Fitting a small helical binder to glia maturation factor

A protein surface that mixes oily side chains, charged groups and exposed backbone poses an awkward chemical problem. Covering the oily parts is favorable, but polar groups that lose their water in the process need new partners. This site on animal glia maturation factor was such a surface, with a loop near the start of the chain lying beside methionine and valine side chains and a lysine.

The target sequence was: MSQSPEVCDVDEALVAKLKAFRFRKATNNAAIIMKIDMNKQLVVLDEELEDISLDDLRNELPEQQPRYPFGFPCYQHHHGDGRVSYPLIFIFSSPCDCKPVMQMMYAGSKLRLVKTLNLTKVFEVRDTEELTEEWLKDKLSLFT

The starting design was a 64-residue helical minibinder: GIRERARELRARAIRLYASFPEGSEDAREARFMILQFAKHFESGSERRFEAFLDFLERYLESVQ

In silico complex, binder last:
């Protein structure tokens, strides 16, 4: 019986922004980075990024703090059956150099965030340098 | 039982909080855990509360 704690709730303003982001008509490469606000005990907006590459995202992520980037609607995924899709991707960035307590807080808050947004493409990196197009291609290959 | 475990873990968290300098990052982290304890205690879900106690225990072991 797997028990996952639900540490932080999700800020209502963030939920609204993520719904708008998810259903926006624009197809440019964009991302939203989310973080935990310790004082409010909420997952909140950290940054909004427009017209960015995966490399740009990697450079924006802290190497010693966890974060939750979400986005990349313009990345093309070529399925083995010839289909092409443009998935929205949630990443739990949990660098190994983070304080264990911070990794625990973010890990314990991830499930509620994922459930609240009905996310299906949920991946984790333990080093921001892992966040490459090759890595993403490999992860997406697990979905048909 | 679960009530005695909860009291013990909360007491450990409060002692840990008191051991850190006021305003320090470590104190803020400990305070966060104490506030989360209260939230999960009030939730009424014994299953979620026990999951939180496991989480709190791992935290305490990581900093002690």
């Amino acid at each position: 019986m797997s028990q996952s704690p639900e540490v932080c709730d999700v800020d209502e303003a963030l939920v609204a922004k993520l719904k708008a982001f998810r259903f926006r008509k624009a197809t440019n490469n964009a991302a939203i980075i989310m973080k935990i606000d310790m004082n409010k005990q909420l997952v909140v907006l950290d940054e909004e990024l427009e017209d960015i590459s995966l490399d740009d995202l990697r450079n924006e992520l802290p190497e010693q703090q966890p974060r939750y980037p979400f986005g990349f609607p313009c990345y093309q995924h070529h399925h083995g059956d010839g289909r092409v899709s443009y998935p929205l991707i949630f990443i739990f960035s949990s660098p190994c150099d983070c304080k264990p307590v911070m990794q625990m807080m973010y890990a314990g808050s991830k499930l509620r965030l994922v459930k609240t947004l009905n996310l299906t493409k949920v991946f984790e990196v333990r080093d921001t340098e892992e966040l490459t197009e090759e890595w993403l291609k490999d992860k997406l290959s697990l979905f048909t | 039982g679960i009530r005695e475990r909860a009291r013990e873990l909360r007491a450990r968290a409060i002692r840990l909080y008191a051991s850190f300098p006021e305003g320090s990052e470590d104190a803020r982290e400990a305070r966060f855990m104490i506030l989360q304890f209260a939230k999960h205690f009030e939730s009424g879900s014994e299953r979620r509360f026990e999951a939180f106690l496991d989480f709190l225990e791992r935290y305490l072991e990581s900093v002690q």

All structures and outcomes here were computed, and none was confirmed by experiment. Each variant was made from, and compared with, the best design up to that point, called the parent sequence.

The first substitution, H40S, replaced a histidine on binder helix 2 that hydrogen-bonded to the backbone of target E6. The model suggested that affinity was lower than before. The variant could not be placed reliably on the target, perhaps because serine was too short to reach that backbone.

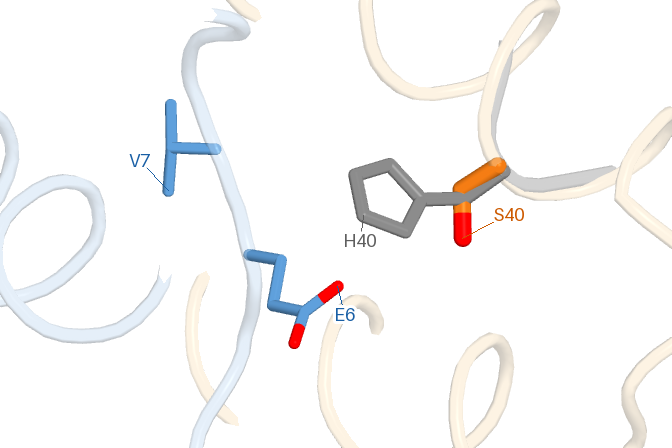
H40S overlaid on the parent pose near target E6 and V7, with the old side chain gray, the new one orange and target residues blue. Only one of the repeated predictions is pictured each time, with dashes for its possible hydrogen bonds; the discussion ignores those that don't recur across predictions.

D26Q changed a helix 2 aspartate that formed a salt bridge with target K99. Against the parent sequence, its predicted binding was judged worse. No dependable arrangement emerged. Glutamine can hydrogen-bond but has no charge, so the attraction to lysine probably mattered.

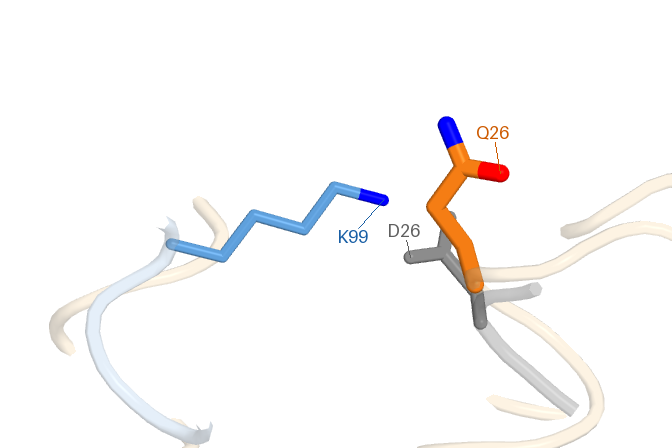
D26Q beside target K99.

The next variant combined E25Q, L35A and Q36W on helix 2 with R58A on helix 3. Binder E25 and R58 had grazed target K99 and M104, respectively, and L35 had rested on target Q41. Binder Q36 had hydrogen-bonded to target Q41 and the V7 backbone. The set was expected to lower affinity, and its position on the target was uncertain. Putting a bulky ring in place of a well-connected glutamine was a plausible cause, though no substitution was isolated.

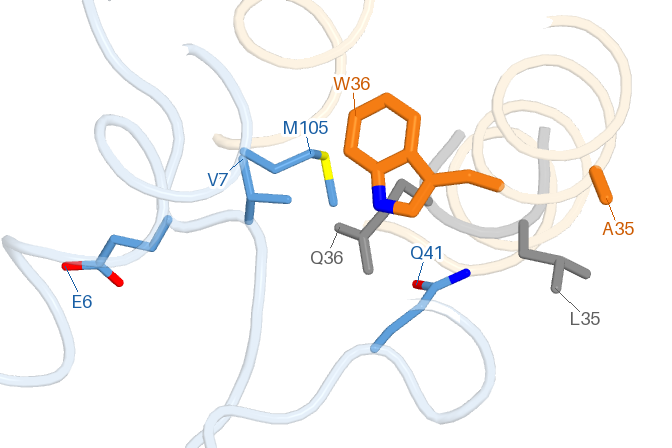
Q36W and L35A with target E6, V7, Q41 and M105.

R47H replaced a helix 3 arginine in light contact with target Q3. In the prediction, it seemed to hurt binding. The binder had no clear placement, and so faint an original contact did little to explain why.

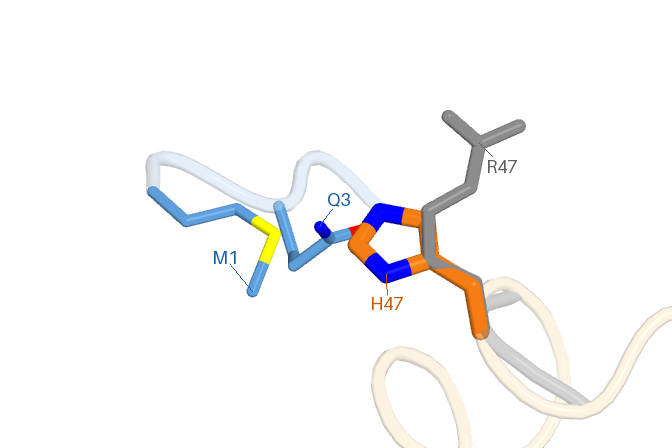
R47H overlaid on the parent pose near target M1 and Q3.

E25R reversed the charge of the binder glutamate that skimmed target K99. Following this substitution, the modelled complex showed impaired binding and no trustworthy geometry. Repulsion between arginine and lysine was the likely reason, since charges act even without close contact.

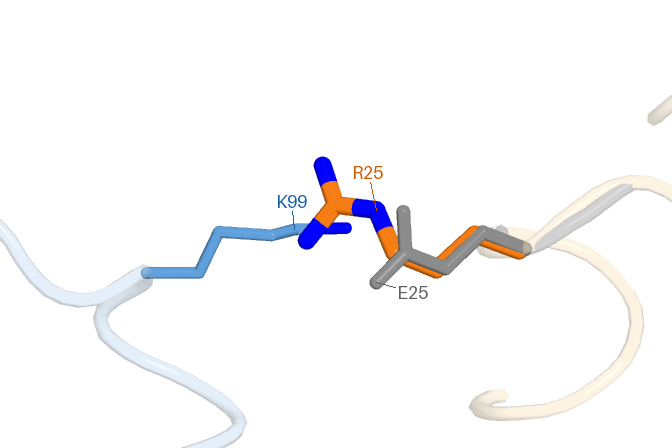
E25R overlaid on the parent pose beside target K99.

E25Y changed the same glutamate, this time together with F32Q. Binder F32, on helix 2, had nestled among target V7, C8, M38, Q41 and M105. The model suggested weaker affinity and gave no reliable complex. A polar amide probably suited that largely oily patch poorly, although losing the negative charge could also have contributed.

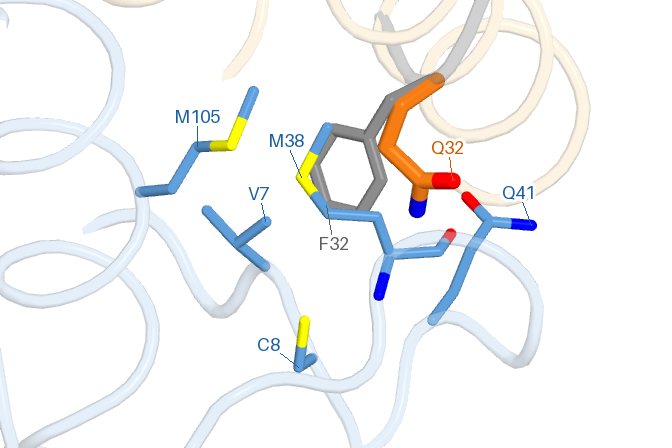
F32Q overlaid on the parent pose among target V7, C8, M38, Q41 and M105.

R48H altered a helix 3 arginine that only brushed target E6. Its predicted binding was judged about equivalent, and the parent sequence was retained. Histidine made no lasting contact with the target, suggesting that the arginine had contributed little.

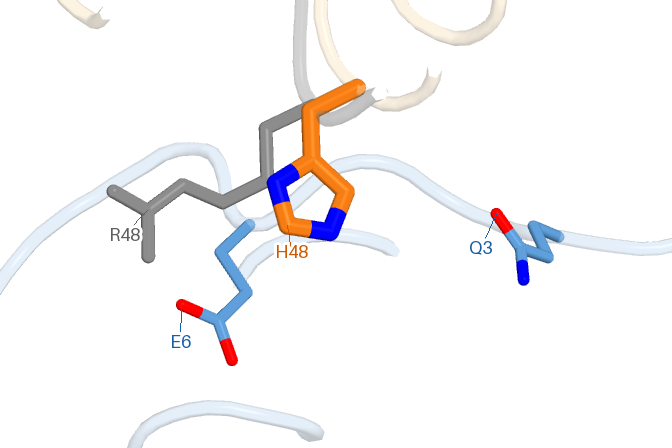
R48H near target Q3 and E6.

E25D, F32Y, L35N and K39Y came together on helix 2. The first three changed the binder residues facing target K99, the oily patch and Q41, while binder K39 had formed a salt bridge with target D9 close to the like-charged target R112. The combination was expected to reduce affinity. With no credible placement to inspect, the lost salt bridge could not be separated from the added polarity or the shortened acid.

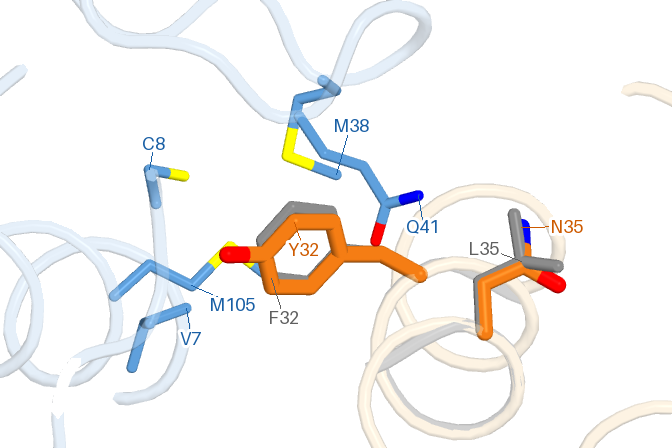
F32Y and L35N overlaid on the parent pose with target V7, C8, M38, Q41 and M105.

L35F alone enlarged the binder leucine lying against target Q41. It appeared to harm predicted binding, and left the geometry unresolved. A rigid aromatic ring may have fitted poorly where the smaller leucine had sat.

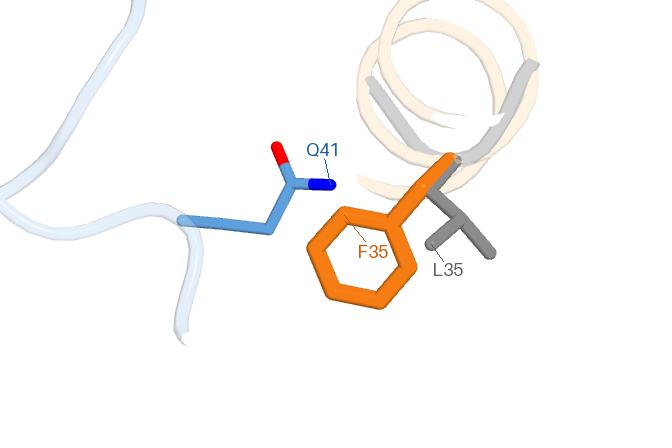
L35F beside target Q41.

E22P and F55M were then paired. Binder E22 lay in a loop without persistent target contact, whereas F55, on helix 3, covered target P5, V7 and M104. After these substitutions, the computed complex showed poorer binding and an uncertain arrangement. Proline may have strained the loop, or methionine may have packed less well in this setting.

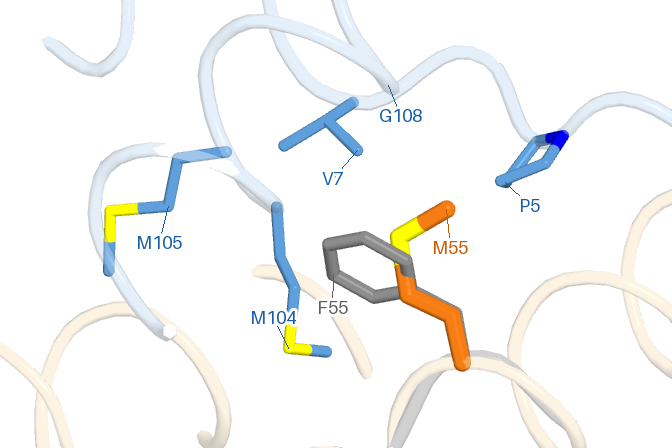
F55M overlaid on the parent pose with target P5, V7, M104 and M105.

R48Q returned to the binder arginine at the fringe of target E6. The model suggested higher affinity than before, and this variant became the parent sequence. Glutamine hydrogen-bonded to the E6 backbone, while binder A51 shifted its contact from target Q3 to P5. The amide apparently had the reach and geometry for a bond that neither arginine nor histidine had made.

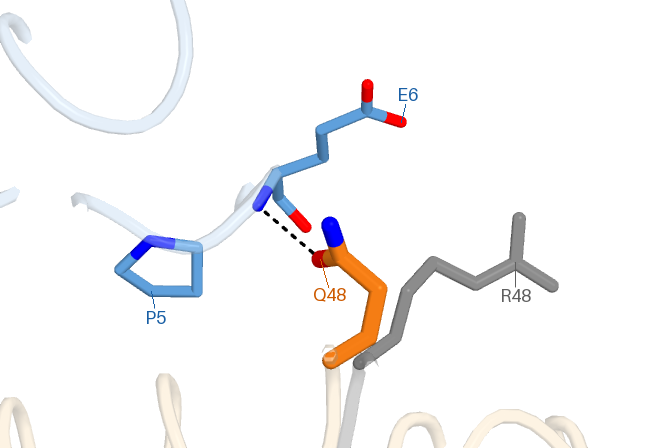
R48Q with target P5 and E6.

A51L enlarged that helix 3 alanine, now resting on target P5. Compared with the parent sequence, its predicted binding was judged better, and it was carried forward. Leucine touched both Q3 and P5 on the target, probably filling space that a methyl group had left open.

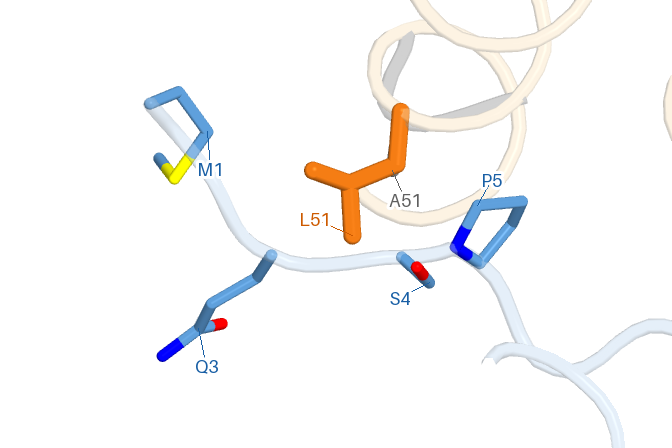
A51L with target M1, Q3, S4 and P5.

Q48E replaced the binder glutamine that lay against target E6 and bonded to its backbone. It was expected to lower affinity sharply, and no convincing complex was found. Glutamate has nearly the same shape, but cannot donate a hydrogen bond and would have put a negative charge beside the acidic E6. Either difference could have been responsible.

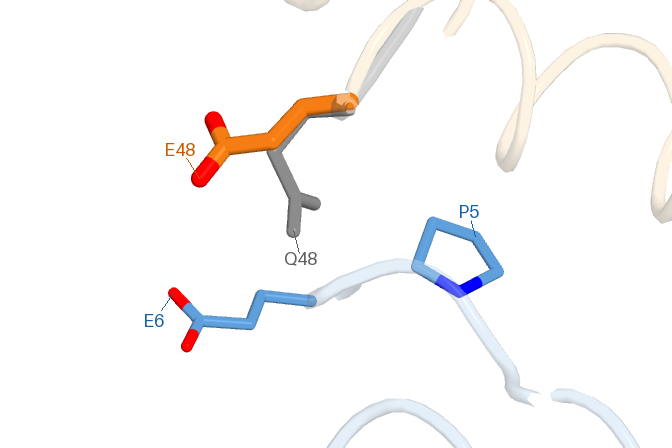
Q48E overlaid on the parent pose near target P5 and E6.

R28Q and F41E were made together on helix 2. Binder R28 had lightly touched target M38 and N39, and binder F41 had no regular target contact. The pair seemed to help predicted binding, and both entered the parent sequence. The new Q28 only grazed target M38, and E41 stayed off the interface. Elsewhere, binder Q36 picked up a hydrogen bond to the target V7 backbone, and binder H40 settled against target P5. The benefit may have been indirect, as neither substituted residue's contacts explained it.

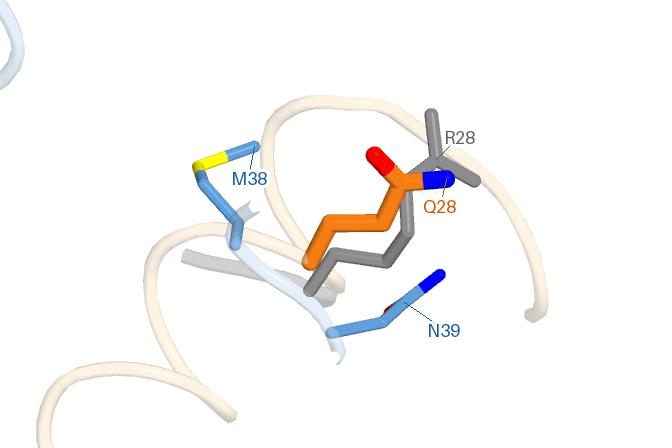
R28Q near target M38 and N39.

Another variant combined L16V, E29I, F55M and S62E. Binder L16 on helix 1 and S62 on helix 3 had made no sustained target contact. Binder E29, on helix 2, had lain across target M38, V101 and M105 while forming a salt bridge with K99, and binder F55 still covered target P5, V7 and M104. Following these substitutions, the modelled complex showed improved binding, and all four were kept.

I29 preserved the glutamate's packing and added target M102, while binder E25 took up a salt bridge with target K99. M55 kept the phenylalanine's partners and added target M105, E62 met target P100, and V16 remained off the interface. Binder M33 lost contact with target M105, and the recent gains at binder Q36 and H40 disappeared. Isoleucine plausibly suited its oily surroundings better than an acid, but no single substitution could be credited. Indeed, F55M had now appeared in both a losing and a winning combination.

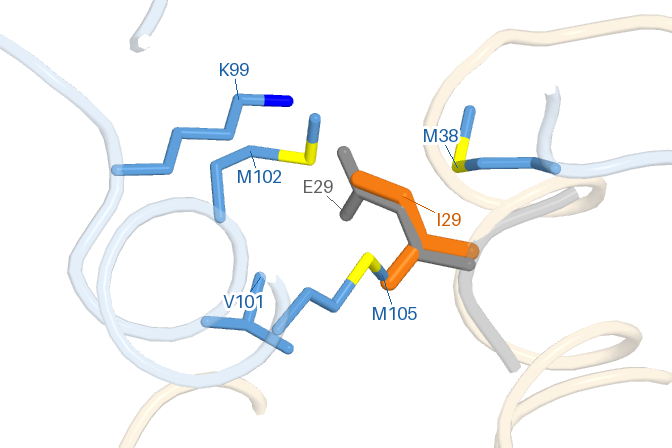
E29I among target M38, K99, V101, M102 and M105.

M55W enlarged the new binder methionine, which touched target P5, V7, M104 and M105. The model suggested that affinity stayed about where it was, so methionine remained. Tryptophan additionally reached target V101, but binder R58 lost its contact with target M104, and the two changes may have cancelled.

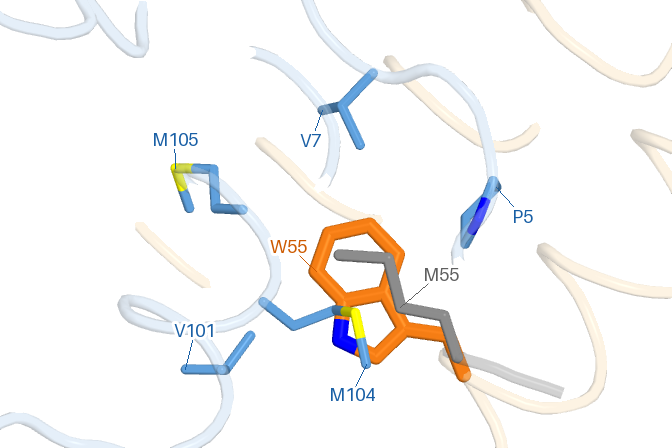
M55W with target P5, V7, V101, M104 and M105.

F32W enlarged the binder ring seated among target V7, C8, M38, Q41 and M105. Its predicted binding was judged far worse than that of the parent sequence. Tryptophan kept those neighbors except C8, but the changes spread. Binder I29 left target M102, binder K39 lost its salt bridge with target D9, and binder Q36 traded a backbone hydrogen bond with target Q41 for one with V7. The larger ring probably wedged helix 2 out of its close fit.

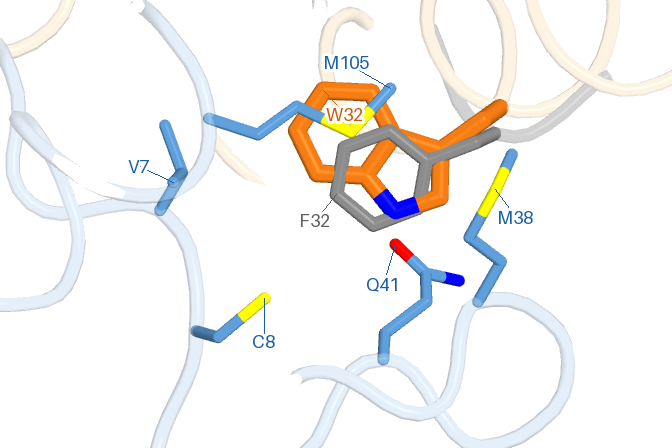
F32W among target V7, C8, M38, Q41 and M105.

The best design overall therefore carried L16V, R28Q, E29I, F41E, R48Q, A51L, F55M and S62E. It was predicted to bind far better than the starting design, with a confidently modelled interface.

Its sequence was: GIRERARELRARAIRVYASFPEGSEDAQIARFMILQFAKHEESGSERQFELFLDMLERYLEEVQ

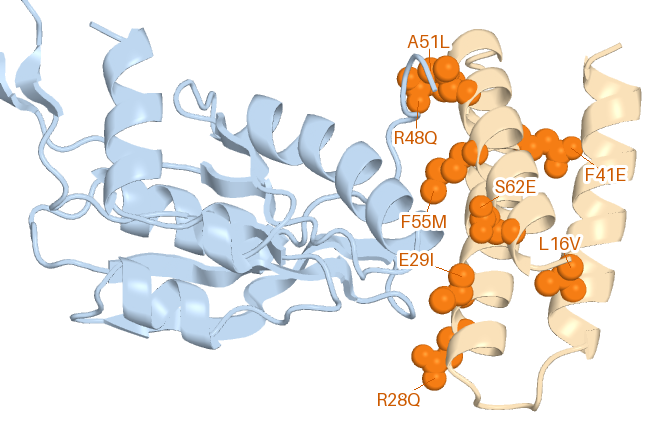
The whole final complex, with the target pale blue, the binder pale orange and side chains that differ from the start as orange spheres.

For this target, the predictions favored a hydrophobic center of well-matched size. Binder F32 sat between the target's V7 and C8 and its methionines M38 and M105, with I29 alongside, although isoleucine was only tested in combination. On helix 3, leucine was preferred to alanine at position 51, against target Q3 to P5. Position 55 accepted methionine or tryptophan about equally, and binder Y59 covered target V101.

Around that center, the predictions favored specific polar partners. Acidic binder residues at 25 and 26 faced target K99, while binder H40 and a neutral glutamine at 48 held the backbone of target E6. The best design also kept binder L35 and Q36 against target Q41, K39 against target D9, and R47 against target Q3. The changes to avoid, according to these predictions, were a positive charge at 25, loss of the charge at 26, serine at 40, histidine at 47, phenylalanine at 35 and, above all, glutamate at 48 or tryptophan at 32.